The target is a BTB domain-containing protein from jawed vertebrates (Gnathostomata).

Target sequence: MQYSHHCEHLLERLNKQREAGFLCDCTIEIGEFQFKAHRNVLASFSEYFGAIYRSTSENNVFLDQSQVKADGFQKLLEFIYTGTLNLDRDI

Starting minibinder sequence: SRADRIENRRLEALEELLLNAREFLVFEIRSLERMGPSGPIIAGLVRSRAALAATRRAKRATERALREVRRRLAQ

Here is the predicted structure of the unmutated complex.
Amino acid sequence: MQYSHHCEHLLERLNKQREAGFLCDCTIEIGEFQFKAHRNVLASFSEYFGAIYRSTSENNVFLDQSQVKADGFQKLLEFIYTGTLNLDRDI
Amino acid sequence: SRADRIENRRLEALEELLLNAREFLVFEIRSLERMGPSGPIIAGLVRSRAALAATRRAKRATERALREVRRRLAQ
Repeated sequence: MQYSHHCEHLLERLNKQREAGFLCDCTIEIGEFQFKAHRNVLASFSEYFGAIYRSTSENNVFLDQSQVKADGFQKLLEFIYTGTLNLDRDI
Repeated sequence: SRADRIENRRLEALEELLLNAREFLVFEIRSLERMGPSGPIIAGLVRSRAALAATRRAKRATERALREVRRRLAQ
């Protein structure tokens, strides 16, 4: 079994779950925007989220919109779940 | 050329991702610094220091990648 096929398949499933909100146990709030995600995925990519979830059982994480832009966070979240950059076609 | 435009768009997309990552890492560092001794347990403080060190390393790596991407865009 090829590692890349297995990993790609798992990530694709996790990303579909995220988009649907299925099994999401974390909500990240930035101003009026909300992003559902999986704690174990976030903590695997970020020691910051790991530290948060070790110190609290709260599902909601509030990020100050004056310090974190929602559109930038959305792009990071998509990268975390896909490992790909969203490139446009030729101009 | 078309190949040059595609490469520049890839580099610009990567630069945007790295800038977003850097901004979030700055926020993470500030947040972890505020978690210091205000916590109720010493084990929490130790874990926060380890997380802070790892996050600072990630920020430095992100900044190195940004410099390289910008160097390539400038040529």

All structures and outcomes here come from a model's prediction and scoring of the interface, not from measurement.

## Trial 1: R10M and F27A

Both edits fall in the binder's first helix, where R10 touches target L87 and F27 nestles among target Y48, L63, Q67 and V68. The variant ranks lower than the starting design, which remains the incumbent. The model cannot place it with confidence, so its contacts are unknown. Losing a well-packed aromatic ring is a plausible cause, although R10M may contribute.

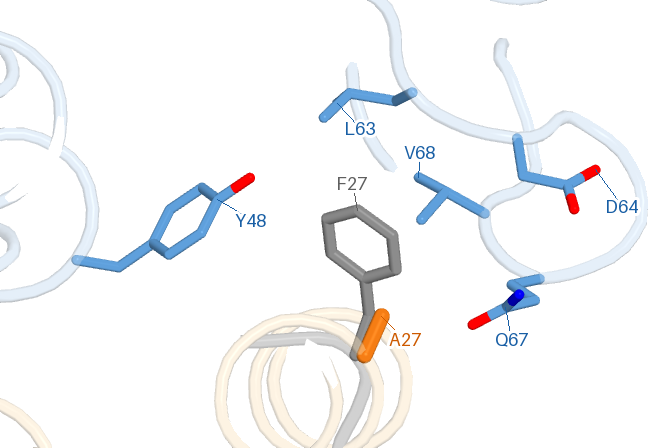
F27A, overlaid on the earlier design's pose, with the old side chain gray, the new one orange and target Y48, L63, D64, Q67 and V68 blue. Here and below, any dashes link polar atoms that lie close in one sampled model; the text goes by what most predictions agree on, which may be fewer bonds.

## Trial 2: L14V and S31I

In the same helix, L14 rests against target L85 and S31 against target Y48. Replacing them with valine and isoleucine gives a poorer predicted binder. No reliable pose emerges. Both new residues branch close to the backbone, which helices tend to disfavor, but their effects cannot be separated here.

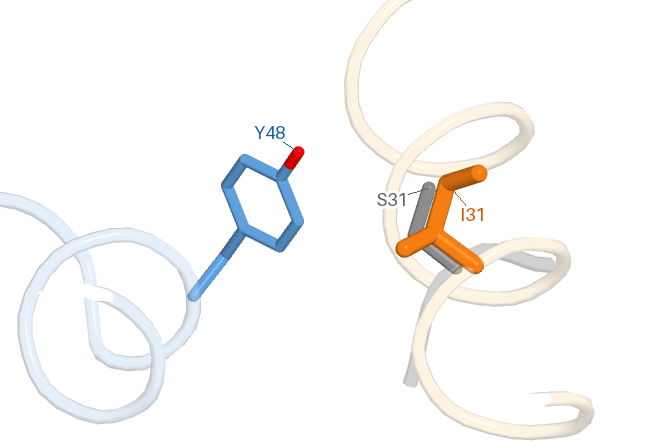
S31I beside target Y48.

## Trial 3: N20A

This edit shortens N20, a first-helix residue lying against target G72 and L76. The modelled interface improves, and the variant becomes the incumbent.

A20 keeps the G72 contact. Nearby, binder L17 reaches target K75 and binder E23 gains a hydrogen bond to the backbone of target K69, while binder R9, R10 and E16 lose some packing. Glycine has no side chain, so a small residue opposite it probably lets the helix settle more comfortably. Alanine also favors helix formation.

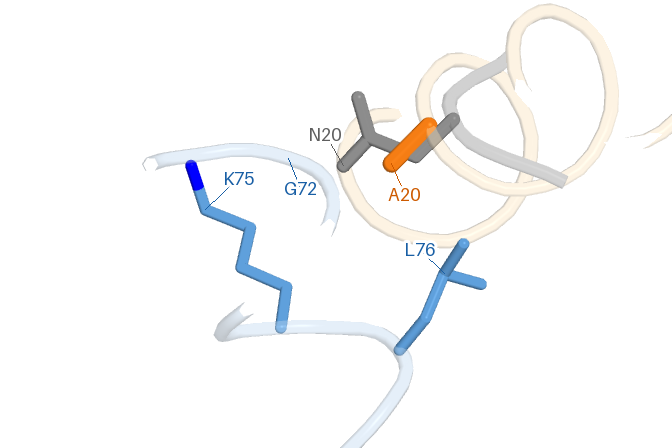
N20A with target G72, K75 and L76.

## Trial 4: R10Y, L14M and A51R

In the incumbent, R10 only grazes target L87, L14 has no consistent partner, and A51, on the binder's second helix, touches target E47. Together the three edits are superior by the score, and all are carried forward.

Y10 and M14 both meet target L85, while binder F24 loses contact with target Y48. R51 lies along target E47, G50 and A51, forming a salt bridge with E47 and a hydrogen bond to its backbone. These interactions may outweigh its closeness to the positive target R54, but this trial cannot assign the gain to one edit.

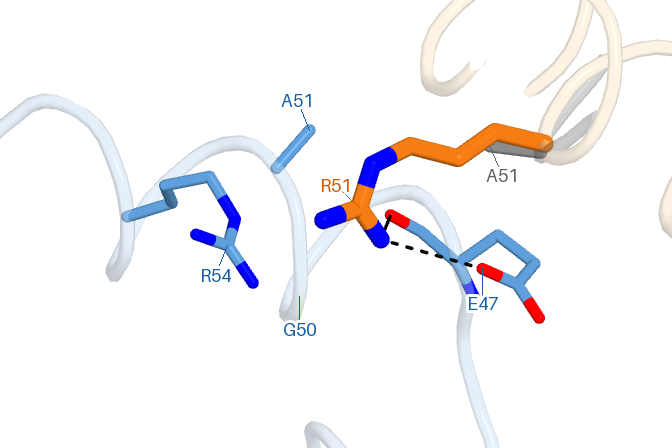
Binder A51R with target E47, G50, A51 and R54.

## Trial 5: M14W and E28M

Binder M14 sits against target L85, while E28, further along the first helix, hydrogen-bonds to target S46 and leans on target Y48. The variant ranks far lower, with no trustworthy pose. Methionine cannot reproduce glutamate's hydrogen bonding, and tryptophan may be too bulky beside L85. Either could account for the drop.

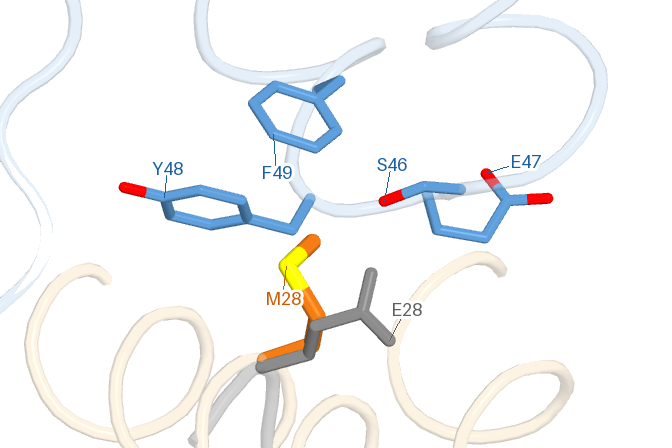
E28M, overlaid on the earlier design's pose, with target S46, E47, Y48 and F49.

## Trial 6: R51Y

Tyrosine replaces the binder arginine that pairs with target E47 and touches target G50 and A51. The modelled interface deteriorates sharply, so R51 stays.

Y51 still contacts target E47 and A51 and forms a hydrogen bond to target R54, but the salt bridge and backbone hydrogen bond are gone. Binder M35 also loses target Y48 and I52, although binder E23 and F24 gain some packing. A flexible, positive side chain seems to suit the area around E47 much better than a neutral ring.

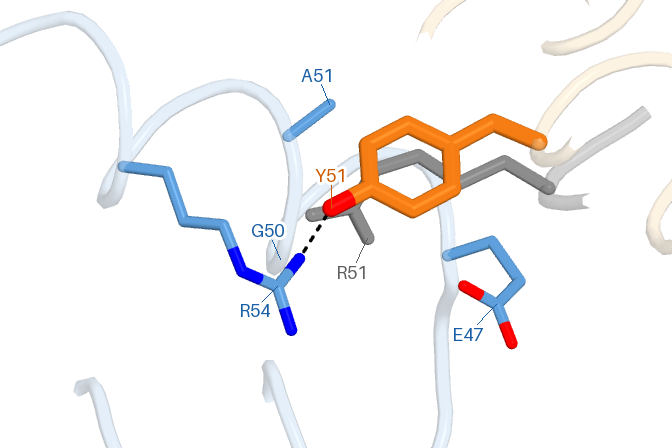
R51Y with target E47, G50, A51 and R54.

## Trial 7: M14L

Binder M14, in contact with target L85, returns to its original leucine. The ranking is about the same, and the incumbent keeps methionine. Leucine makes the same contact, suggesting that either medium-sized hydrophobic residue will do and that L14M contributes little in trial 4.

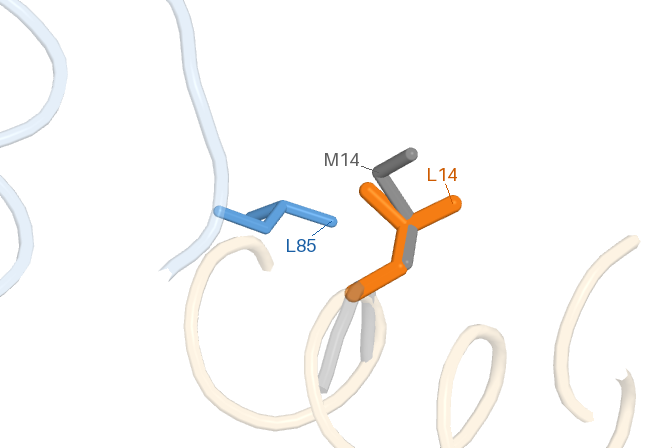
M14L beside target L85.

## Trial 8: M14W, A20Y and S31I

Three first-helix residues grow: M14 next to target L85, A20 next to target G72, and S31 next to target Y48. The result is a much poorer predicted binder that the model cannot dock confidently. Crowding is a reasonable guess, especially given alanine's advantage over asparagine at position 20. However, M14W and S31I also appear in earlier losing variants, so the blame may be shared.

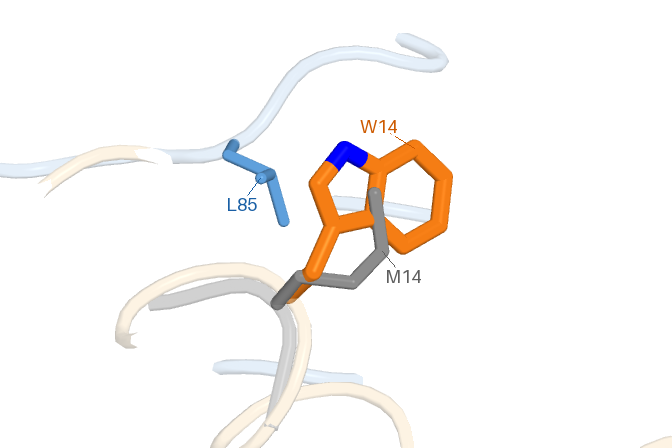
M14W, overlaid on the earlier design's pose, beside target L85.

## Trial 9: E28D and L32Y

Binder E28 hydrogen-bonds to target S46 and contacts target Y48. One turn along, L32 merely brushes target E47, Y48 and A51. This pair of edits is expected to hurt considerably, and the pose is too uncertain to read. Aspartate keeps the charge but may be too short to reach S46, while tyrosine may need more room than position 32 offers.

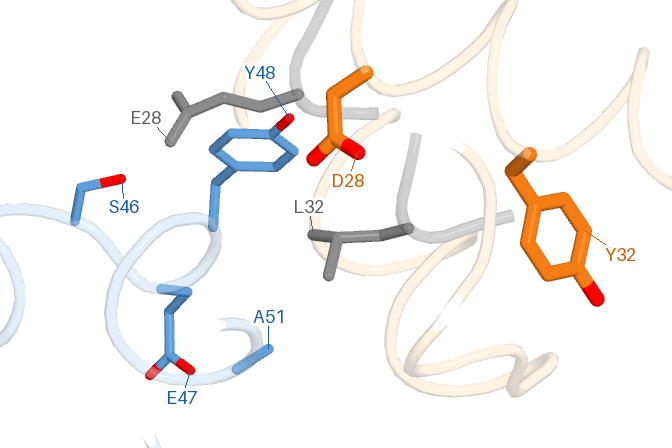
E28D and L32Y with target S46, E47, Y48 and A51.

## Trial 10: E16Y and E23K

Two first-helix glutamates change: E16, which forms a salt bridge with target K75, and E23, which hydrogen-bonds to the backbone of target K69. The variant is far inferior by the score. Without a dependable pose, only chemistry suggests why. Tyrosine cannot keep the salt bridge, and lysine cannot accept a backbone hydrogen bond and brings positive charge toward a target lysine.

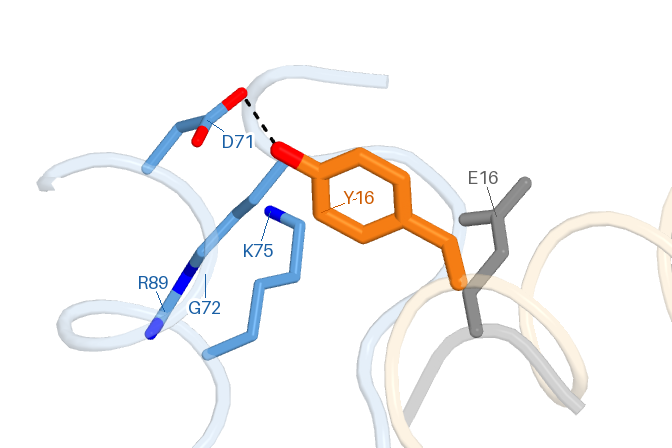
E16Y with target D71, G72, K75 and R89.

## Trial 11: R9E, E16Q and R51Y

Binder R9 has only a glancing contact with target L87, whereas E16 and R51 form salt bridges with target K75 and E47, respectively. The variant ranks much lower, and its placement is uncertain. R51Y is costly enough alone to explain this, so little can be concluded about the other two edits.

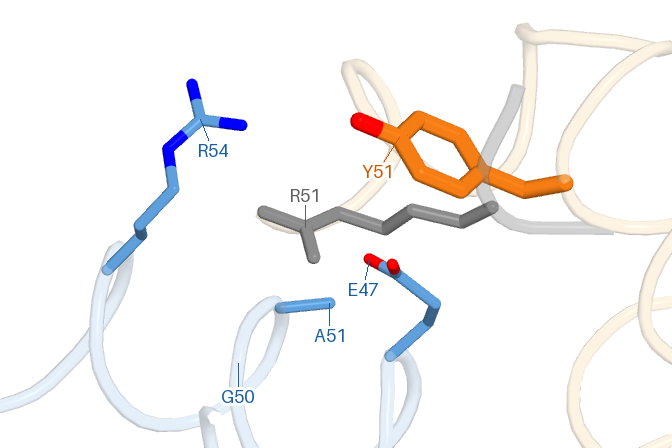
R51Y near target E47, G50, A51 and R54.

## Trial 12: Y10R

Binder Y10, which lies against target L85, reverts to arginine. The score is essentially unchanged, and the incumbent keeps tyrosine. R10 contacts target L87 instead, apparently an even trade. With the reversions at positions 10 and 14 each neutral, A51R becomes the likeliest source of the gain in trial 4.

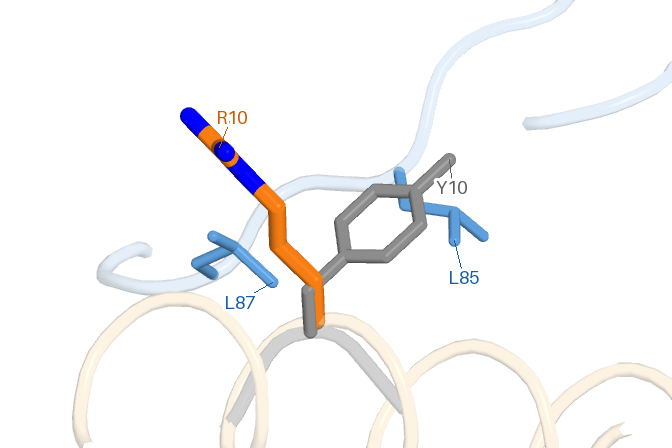
Y10R with target L85 and L87.

## Trial 13: Y10R and K59I

The same reversion beside target L85 now comes with an edit to K59, a second-helix residue with no stable target contact. The variant ranks far higher and becomes the incumbent with both edits.

Since Y10R alone is neutral, the comparison points to K59I, yet its contacts do not explain the gain: I59 has no stable partner on the target either. R10 only skims target L85 and L87. Elsewhere, binder E23 and F24 gain contacts with target V68 and Y48, respectively, and binder E28 gains a hydrogen bond to the backbone of target E47 as R51 loses its own. Binder R47 also leaves the like-charged target R54. Isoleucine may act indirectly, by altering how the binder's helices sit together.

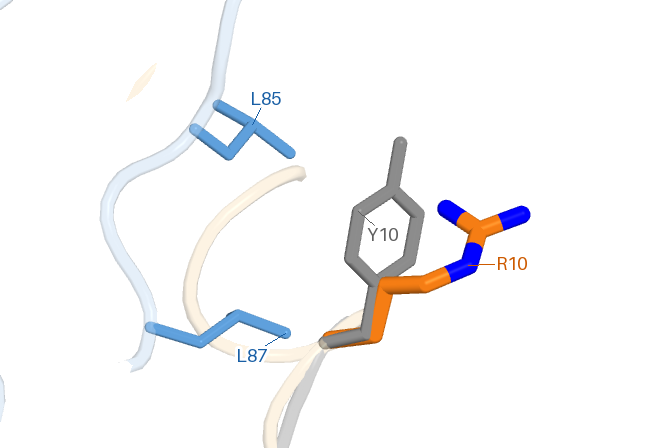
Y10R near target L85 and L87.

## Trial 14: A20N, M35A and G44A

Binder A20 faces target G72, M35 covers target Y48, A51 and I52, and G44 on the second helix lightly touches target E47. With these three edits, the modelled interface deteriorates.

N20 still meets G72 and A44 now rests on E47, but A35 has no lasting contact. Binder E23 and P40 also lose packing, although E16 gains a salt bridge with target K75. Undoing trial 3 and removing methionine's hydrophobic reach could both contribute.

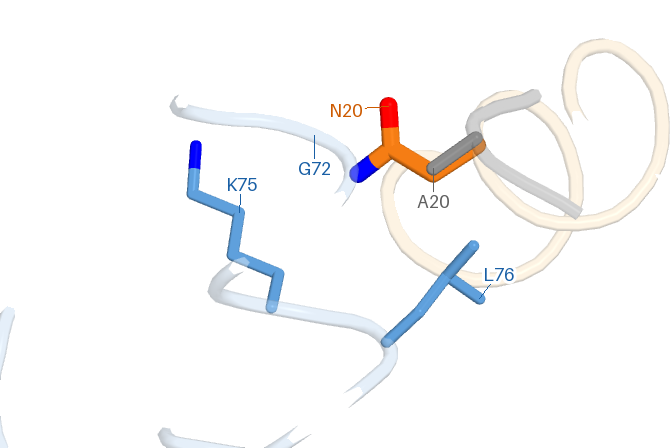
A20N with target G72, K75 and L76.

## Trial 15: L17G, E23D and L32P

Binder L17 fills a hydrophobic patch of target L76, F79 and L85. E23 lies along target Q67 and V68 and bonds to the K69 backbone, while L32 touches target E47. The edited design is a far poorer predicted binder.

Its pose shifts: G17 hardly reaches F79, D23 has no steady partner, and P32 only grazes target Y48. Binder F24, F27 and S31 lose contacts too, while M14, E16 and L18 gain some. Glycine and proline both destabilize helices, so a weakened first helix may compound the lost packing.

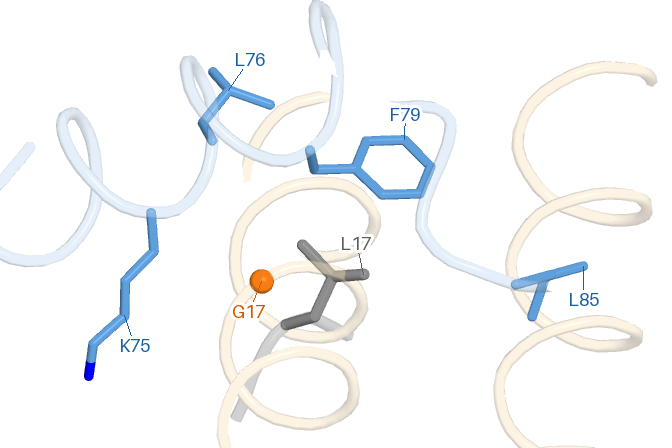
L17G with target K75, L76, F79 and L85.

## Trial 16: E23K and F24E

Binder E23 holds the backbone of target K69, and its neighbor F24 sits among target Y48, F49, V68, F73 and L76. The variant ranks far below the incumbent and has no convincing pose. Burying a charged glutamate in that hydrophobic pocket should be costly, but E23K, also present in trial 10, may do its own damage.

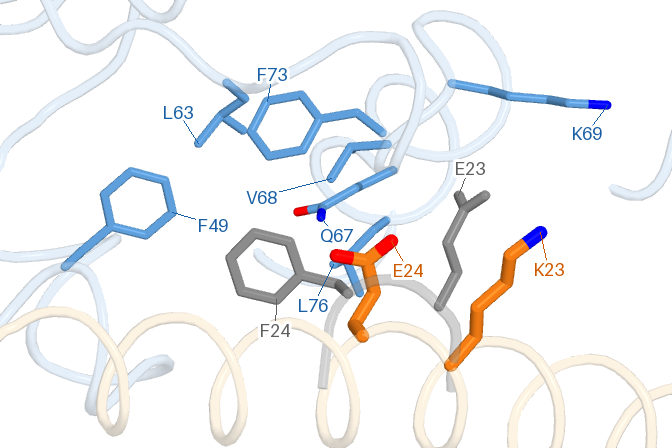
F24E and E23K with target F49, L63, Q67, V68, K69, F73 and L76.

## Trial 17: R10I and M14V

Binder R10 skims target L85 and L87, and M14 rests on L85. The variant ranks about level with the incumbent, which stays. I10 is just as loosely engaged, and V14 keeps the L85 contact. This end of the helix appears tolerant, which hints that S31I is the costlier edit in trial 2, though the surrounding sequence differs.

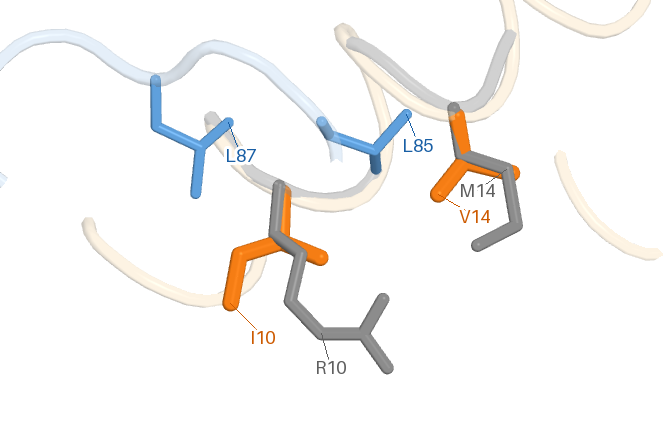
M14V and R10I with target L85 and L87.

## What the predictions favor

The best design overall comes from trial 13. It carries L14M, N20A, A51R and K59I, ranks far higher than the start and has a confidently modelled interface.

Final sequence: SRADRIENRRLEAMEELLLAAREFLVFEIRSLERMGPSGPIIAGLVRSRARLAATRRAIRATERALREVRRRLAQ

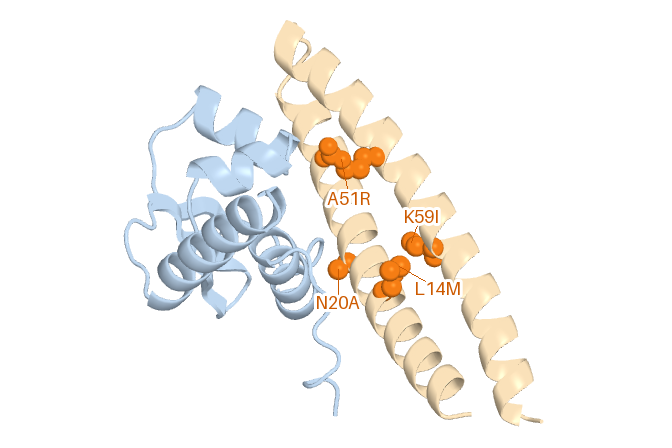
The final complex, with the target pale blue, the binder pale orange and side chains that differ from the start as orange spheres.

The predictions favor an intact first helix with a hydrophobic face. Binder L17 covers target L76, F79 and L85, the rings of F24 and F27 fill the region around target Y48 and V68, and M35 reaches target I52. Position 20 prefers a small alanine opposite target G72, and position 31 may also need to stay small. Glutamates at 23 and 28 supply hydrogen bonds to the target's K69 backbone and S46 region. Apart from alanine at 20, these preferences rest on modelled contacts and combined edits.

On the second helix, the predictions strongly favor arginine over tyrosine at 51. The reason may go beyond one salt bridge, since in the final model R51 bonds to the backbone of target F45 and binder R47 pairs with target E47. Isoleucine is favored at 59 despite having no steady target contact. Back on the first helix, position 10 accepts arginine, tyrosine or isoleucine, and position 14 accepts methionine, leucine or valine.

The predictions disfavor combinations that add bulk at binder positions 14, 20 and 31, strip hydrophobic side chains from 17, 24, 27 or 35, shorten or replace the glutamates at 23 and 28, or put glycine and proline into the first helix.